Mutating a minibinder against bacterial glutaredoxin

The target is a bacterial glutaredoxin with the sequence: MPPVVIYTTAWCPYCIRAKQLLQRKGVDFQEIACDGKPELRAELARKAGSTTVPQIWIGETHVGGCDDLHALERAGKLDALLSA

The starting minibinder has the sequence: MEEEKREVREFIREYRRLAASPEYSPYDKEILRHRIAFLEDIVREDYESKEELIEDLEIVALGLYAAYKEGDDPALFRRLYRKFSRFLNRVKQ

Co-folded model of the target and the binder:
């Protein structure tokens, strides 16, 4: 099973919603909390091309944010990616 | 669920006034703007059940509690959390 990483802030509602979907899938994801840590936001700019949260990786695949994760689920593609 | 959405619009108006105030830090205003955006999504969503609406309202409450812990003005977010929680409790019964 590929590693799942999500960059978040605690107060962000889209981060909360994204984590809830991953939790419903039974995923043991690694959360990188960016609260009060501007260096982590700079890291996102380099890795994702965006400082916005959430940002989600499944294995080597940069999924994007909350809307991108849910779009994969609606298309029936999220389970396959999680199982790869 | 139009009654609940009418109340959500009142929260949006309140949060917009707060986000426009010179009283609050840029960080706290960013927190408020994310709340506003999510609440606007709730108003636009065509929910299939009241339980789905409640799940999103719970996300709002969770975010306000986190803002109370992480924001520059904890008293602001404590007030907002308590007010929103009273609304959420009414929606839940």
């Amino acid at each position: 099973m590929p590693p799942v990483v999500i960059y978040t802030t605690a107060w962000c509602p889209y981060c909360i919603r994204a984590k809830q979907l991953l939790q419903r899938k039974g995923v043991d994801f690694q959360e990188i909390a960016c609260d009060g840590k501007p260096e982590l936001r700079a890291e996102l700019a380099r890795k994702a091309g965006s400082t916005t949260v959430p940002q989600i990786w499944i294995g080597e695949t940069h999924v994007g944010g909350c809307d991108d994760l849910h779009a994969l689920e609606r298309a029936g593609k999220l389970d396959a990616l999680l199982s790869a | 669920m139009e009654e609940e959405k009418r109340e959500v619009r009142e929260f949006i108006r309140e949060y917009r006034r707060l986000a426009a105030s010179p009283e609050y830090s840029p960080y706290d205003k960013e927190i408020l703007r994310h709340r506003i955006a999510f609440l606007e999504d709730i108003v636009r969503e065509d929910y299939e059940s009241k339980e789905e609406l409640i799940e999103d309202l719970e996300i709002v409450a969770l975010g306000l509690y986190a803002a109370y812990k992480e924001g520059d003005d904890p008293a602001l977010f404590r007030r907002l959390y308590r007010k929103f929680s009273r609304f959420l409790n009414r929606v839940k019964q």

All structures and binding effects described here are computational predictions, and none is an experimental measurement.

Round 1. With Phe38Ser in place, the target is predicted to be engaged far worse than by the starting design, which serves as the first reference. Phe38, on the binder's second helix, lies against the target's Pro13, Tyr14 and Arg17. The serine variant yields no reliable bound structure, so its contacts cannot be read. Serine is too small to cover three side chains as a phenyl ring does, and the loss of that cover probably explains the result. Phe38 stays.

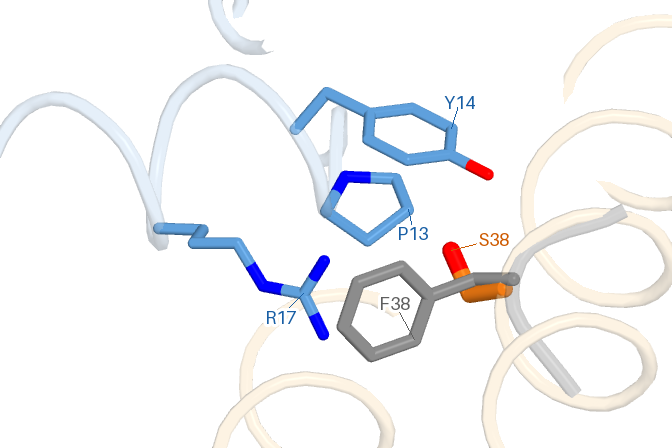
Phe38Ser is overlaid on the earlier design's pose beside target Pro13, Tyr14 and Arg17, with the old side chain in gray, the new one in orange and the target's residues in blue. Each close-up shows one of several predicted models, with close polar atoms joined by dashes; only those that persist from model to model count as bonds in the text.

Round 2. For Glu70Pro, the prediction is that binding falls steeply. Glu70, on the binder's third helix, sits close to the target's Asp35, and proline would remove this pairing of negative charges. However, proline lacks the amide hydrogen needed for helical hydrogen bonding and may distort the helix. The variant cannot be placed on the target with confidence, so this explanation remains an inference. The reference is unchanged.

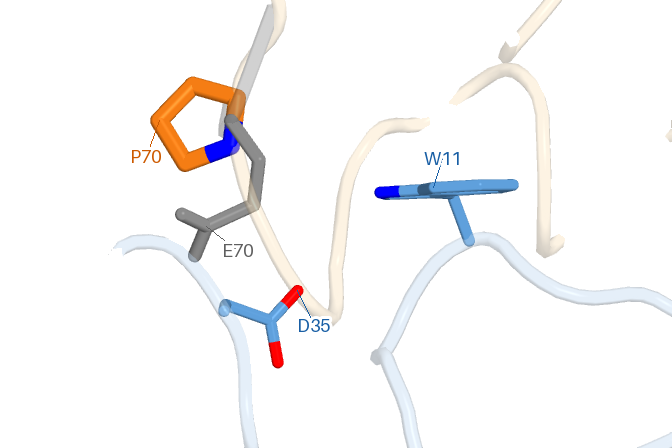
Glu70Pro is overlaid on the earlier design's pose, with target Trp11 and Asp35.

Round 3. The binder bearing Asp56Tyr is expected to engage the target much less tightly than the reference does. Asp56, on the third helix, forms a salt bridge with the target's Arg17. Tyrosine is bulky and neutral, so it cannot supply the opposite charge, and no dependable pose emerges for the variant. The ion pair appears to matter, and aspartate is retained.

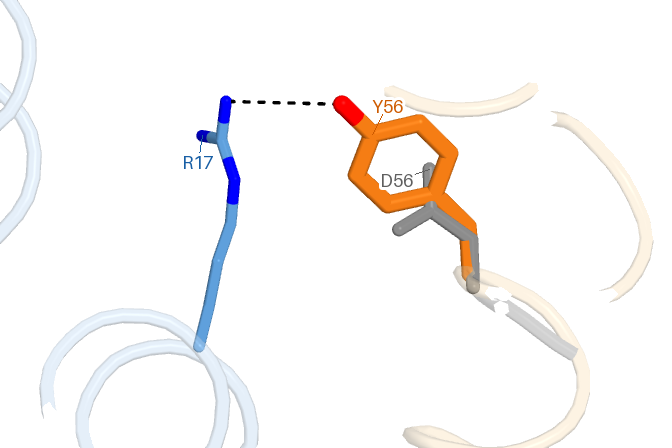
Asp56Tyr is shown with target Arg17.

Round 4. If the binder is given His34Ser, it is predicted to bind the target better. Position 34, on the second helix, rests against the target's Trp11 whether it holds histidine or serine, so the contacts alone do not explain the gain. One possibility is that space here is tight and a smaller side chain lets the helix settle more comfortably against the target. The Ser34 design becomes the reference.

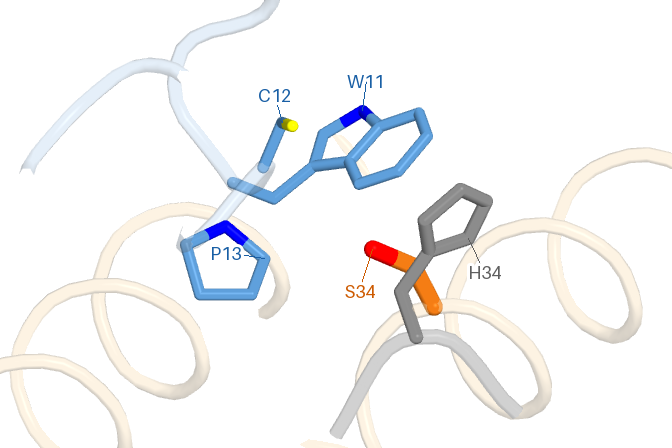
His34Ser is shown with target Trp11, Cys12 and Pro13.

Round 5. With Ala37Ser added, the modelled binder engages the target better than the reference does. Ala37, about one helical turn beyond Ser34, only grazes the target's Tyr14. Serine forms hydrogen bonds to that tyrosine through both its side chain and its backbone. A marginal contact thus becomes a more substantial one, which plausibly accounts for the improvement. The reference now carries His34Ser/Ala37Ser.

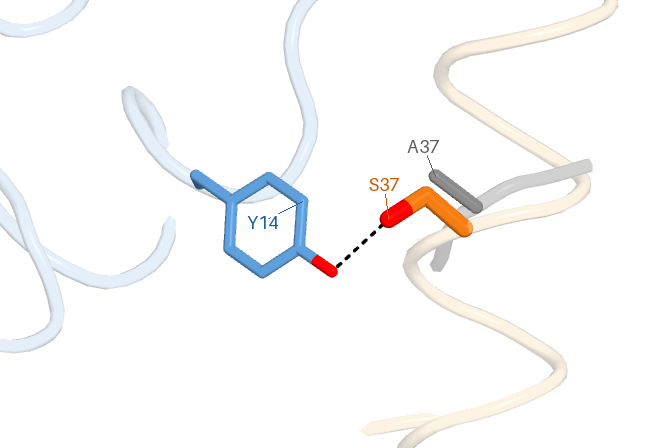
Ala37Ser is shown with target Tyr14.

Round 6. For Gly63Ser, computed binding is essentially flat. Gly63, on the third helix, makes only glancing contact with the target's Trp11 and Ile16, whereas serine rests against Pro13. At the same time, the binder's Arg35 shifts its packing from Pro13 to Trp11. The mutation seems to redistribute contacts with little net benefit, and it is not carried forward.

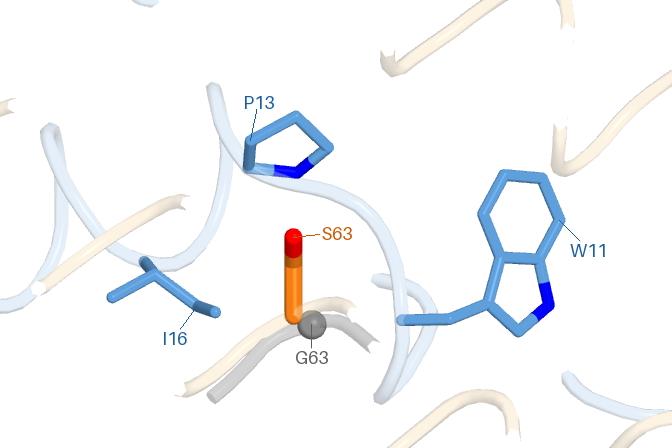
Gly63Ser is shown with target Trp11, Pro13 and Ile16.

Round 7. The binder bearing Ser34His is predicted to hold the target far less tightly than the reference does. This mutation restores the original histidine in a design that now contains Ser37. The ring still touches the target's Trp11, but the backbone of binder Ser37 loses its hydrogen bond to Tyr14. Bulk at position 34 may therefore disturb the fit a turn farther along the helix. Ser34 is kept.

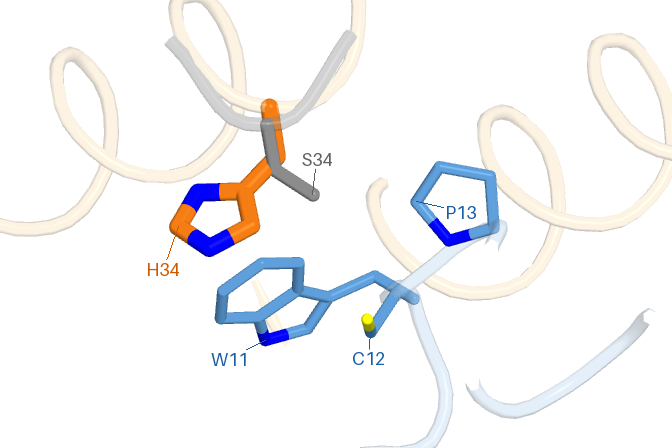
Ser34His is shown with target Trp11, Cys12 and Pro13.

Round 8. Given Glu70Leu, the binder will likely bind the target worse. Leucine suits a helix and removes the like-charge pairing with the target's Asp35, but it then lies against that aspartate. A hydrocarbon side chain offers a carboxylate no hydrogen bond and can shield it from water, which may cost more than the repulsion did. Glu70 remains.

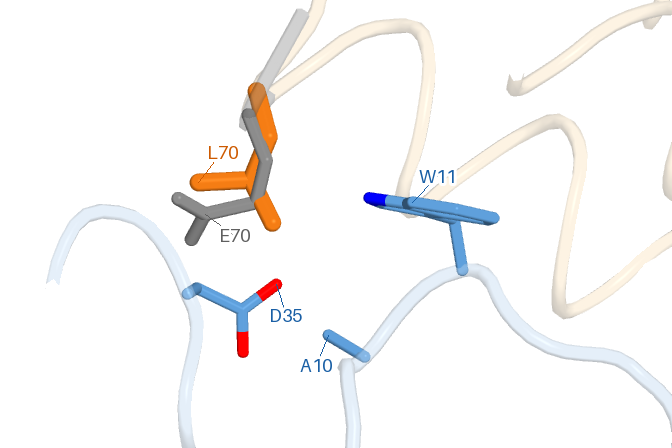
Glu70Leu is shown with target Ala10, Trp11 and Asp35.

Round 9. With Glu30His in place, predicted engagement is far poorer than for the reference. In the reference, Glu30 of the second helix lies against the target's Trp11 and forms a salt bridge with its Arg41. Histidine preserves only the tryptophan contact. Elsewhere on the binder, Arg35 gains packing against Trp11, while the Ser37 side chain loses its hydrogen bond to Tyr14. The two lost polar interactions probably outweigh the added packing, and Glu30 is retained.

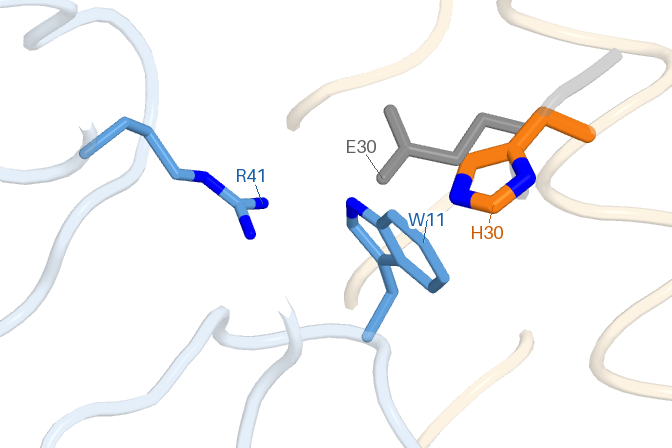
Glu30His is shown with target Trp11 and Arg41.

Round 10. For Asp56His, the calculation points to a large drop in binding. The salt bridge to the target's Arg17 gives way to a faint contact, since histidine can be polar but carries no negative charge under ordinary conditions. Taken with the tyrosine of round 3, this suggests that a neutral ring is a poor substitute for a carboxylate opposite this arginine. Asp56 stays.

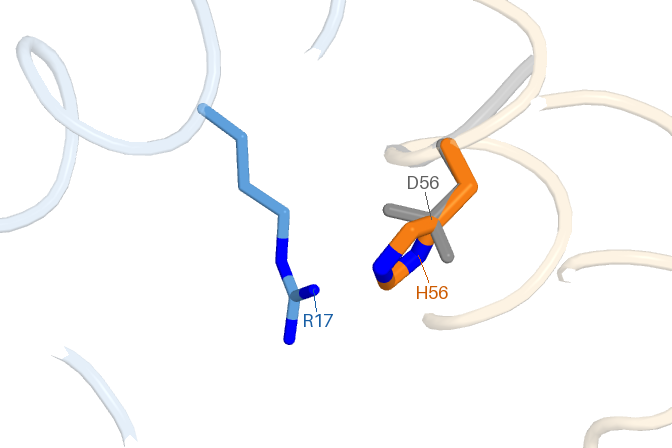
Asp56His is shown with target Arg17.

Round 11. The binder bearing Tyr27Asn is modelled as engaging the target much less tightly than the reference does. Tyr27, on the second helix, both packs against the target's Trp11 and forms a hydrogen bond with it. Asparagine makes no persistent contact with the target. Although its amide can form hydrogen bonds, it is apparently too short to reach, and it has no ring with which to cover the indole. The reference keeps Tyr27.

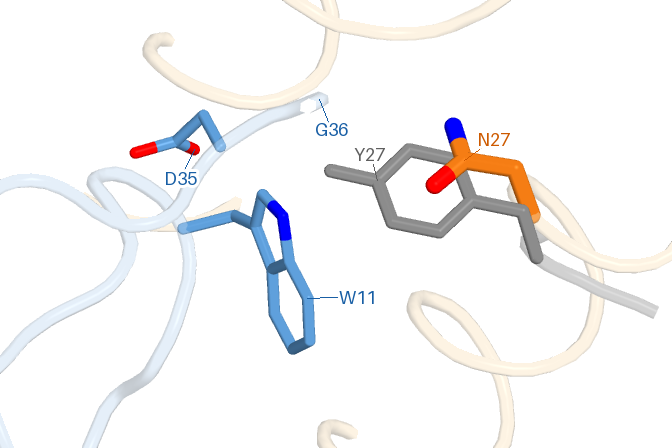
Tyr27Asn is shown with target Trp11, Asp35 and Gly36.

Round 12. If the binder is given Ser37Ile, it is expected to bind the target about as well as before. Both hydrogen bonds to the target's Tyr14 disappear, and isoleucine packs against the tyrosine instead. Tyrosine offers a nonpolar ring as well as a hydroxyl, so one kind of contact can evidently compensate for the other. With no clear gain, Ser37 remains in the reference.

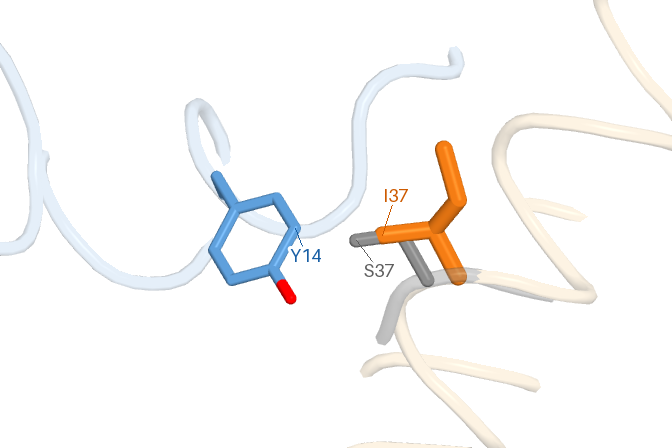
Ser37Ile is shown with target Tyr14.

Round 13. With Ala66Arg in place, the target is predicted to be bound less well than by the reference. Ala66, on the third helix, fits against the target's Ala10 and Trp11. Arginine keeps both contacts and adds a hydrogen bond to the backbone of Ala10, but it also brings a positive charge near the target's Lys19. That repulsion, perhaps with the cost of confining a long side chain, seems to exceed the value of the new bond. Alanine is retained.

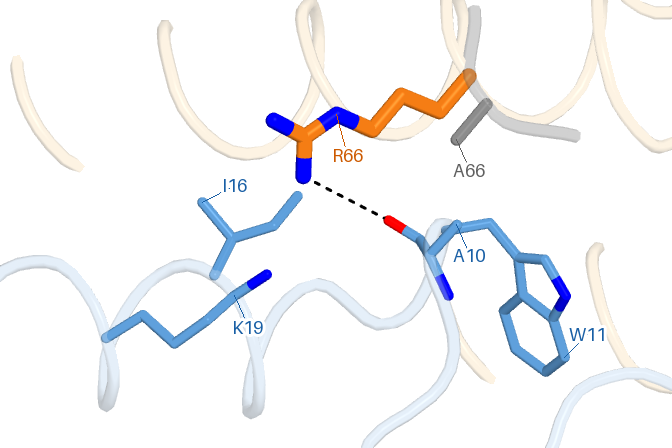
Ala66Arg is shown with target Ala10, Trp11, Ile16 and Lys19.

Round 14. For Ser34Leu, the forecast is a sharp decline in binding. Leucine touches the target's Cys12 as well as Trp11, so its own contacts are more extensive than serine's. However, binder Glu30 loses its salt bridge to Arg41, and binder Ser37 loses its backbone hydrogen bond to Tyr14. As with histidine, a larger residue at position 34 appears to unsettle its neighbors along the helix. Ser34 stays.

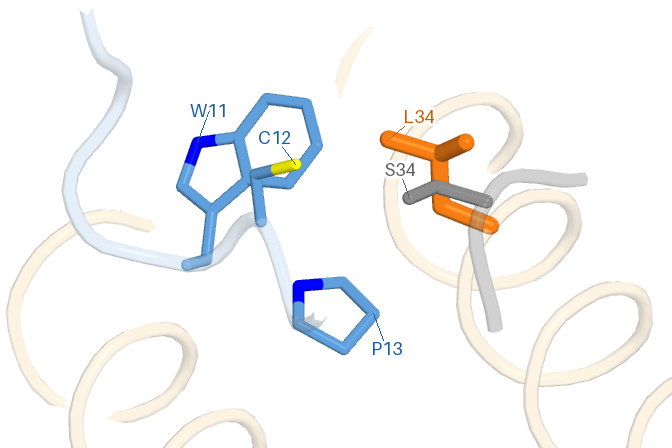
Ser34Leu is shown with target Trp11, Cys12 and Pro13.

Round 15. The binder bearing Glu70Met is computed to engage the target less tightly than the reference does. Methionine is more flexible than leucine, but it too replaces the like-charge pairing with a largely nonpolar contact against the target's Asp35. The similar outcomes suggest that this charged spot is poorly served by hydrophobic packing. Glu70 is again retained.

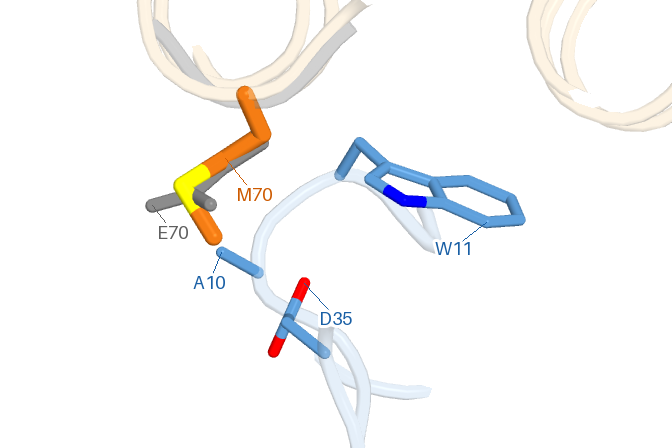
Glu70Met is shown with target Ala10, Trp11 and Asp35.

Round 16. Given Arg35Leu, the binder is predicted to bind the target far better. Arg35, on the second helix, lies against the target's Pro13 and donates a hydrogen bond to the backbone of Trp11. Leucine gives up that bond and keeps the proline contact, so no new interaction explains the gain. A likely reason is that leucine matches the nonpolar proline ring without the cost of drawing a charged group out of water. The mutation joins the reference, which becomes His34Ser/Arg35Leu/Ala37Ser.

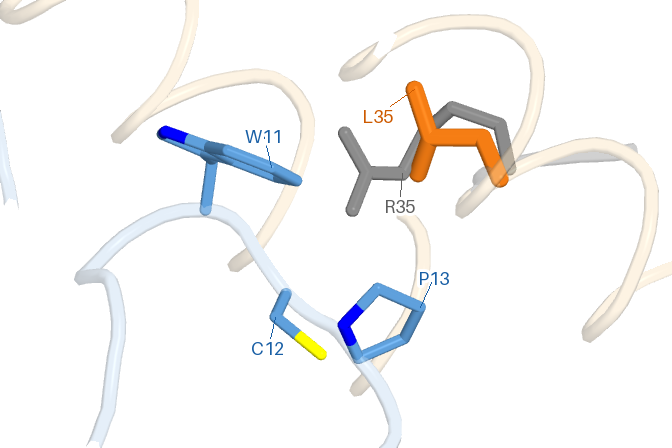
Arg35Leu is shown with target Trp11, Cys12 and Pro13.

Round 17. With Tyr27Trp in place, the modelled target is engaged worse than by the reference. The binder's new tryptophan still packs against the target's Trp11, but the hydrogen bond made by tyrosine is gone. Together with the larger loss for asparagine, this suggests that an aromatic ring does part of the work at position 27 and a well-placed hydroxyl adds to it. Tyr27 is kept.

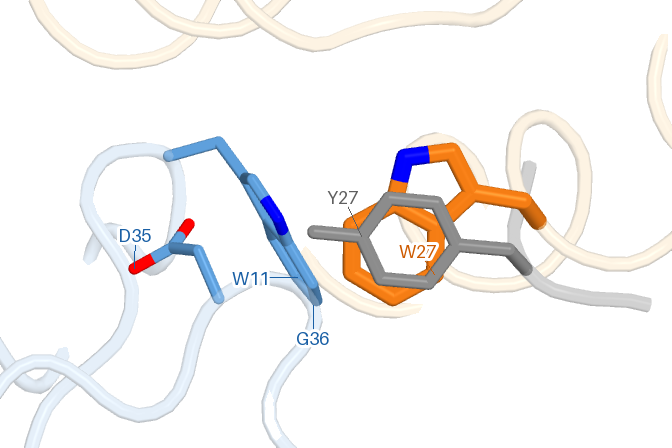
Tyr27Trp is shown with target Trp11, Asp35 and Gly36.

Round 18. For Ser37Asp, predicted binding is about level with the reference. Aspartate retains the backbone hydrogen bond to the target's Tyr14, but not the side-chain bond or the packing that serine makes in this reference. The neighboring binder residue, Phe38, also loses a backbone hydrogen bond to Tyr14. The contacts do not explain why these losses cost so little, although the isoleucine result also points to a tolerant position. The mutation is not adopted.

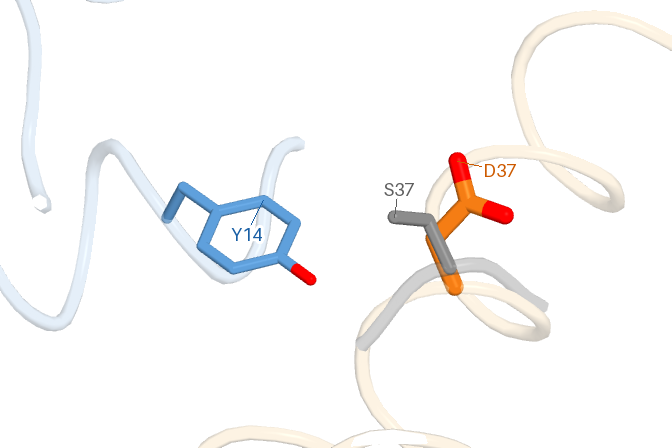
Ser37Asp is shown with target Tyr14.

The best design overall is the reference established in round 16, His34Ser/Arg35Leu/Ala37Ser. It is predicted to bind far better than the starting design, and its interface is modelled with confidence.

Its sequence is: MEEEKREVREFIREYRRLAASPEYSPYDKEILRSLISFLEDIVREDYESKEELIEDLEIVALGLYAAYKEGDDPALFRRLYRKFSRFLNRVKQ

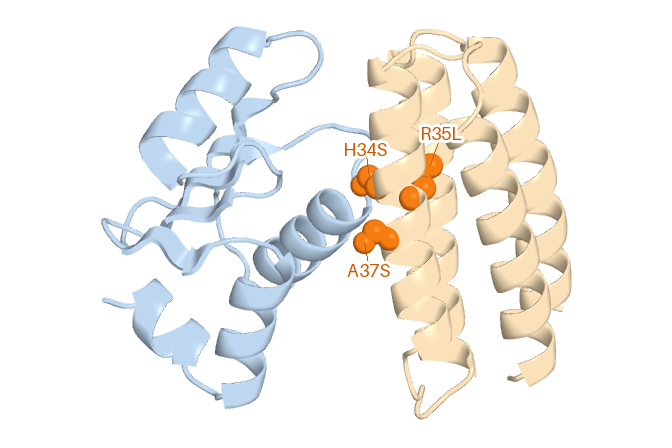
The final complex is shown with the target in pale blue, the binder in pale orange and the side chains that differ from the start as orange spheres.

The predictions favor a binder that covers the target's Trp11, Pro13 and Tyr14 and places acidic partners opposite its Arg17 and Arg41. On the binder, this means a tyrosine at 27 to pack and hydrogen bond with Trp11, a leucine at 35 against Pro13, and a phenylalanine at 38 spanning Pro13, Tyr14 and Arg17. Glu30 and Asp56 supply the salt bridges, and every replacement tried for either brings a large predicted loss. Position 34 does best with a small serine. Position 37 does better with serine than alanine but also accepts isoleucine or aspartate, and position 63 accepts glycine or serine. Binder Ile31, Asp41, Ile59 and Leu62 also contact the target, but their preferences are untested.

The predictions disfavor bulk at binder position 34, arginine at 35 beside the target's Pro13, and arginine at 66 near its Lys19. They also disfavor small polar replacements for the rings at 27 and 38. At position 70, glutamate fares better than proline, leucine or methionine despite lying near the target's Asp35, so an apparent charge conflict is not sufficient reason to put a nonpolar residue there.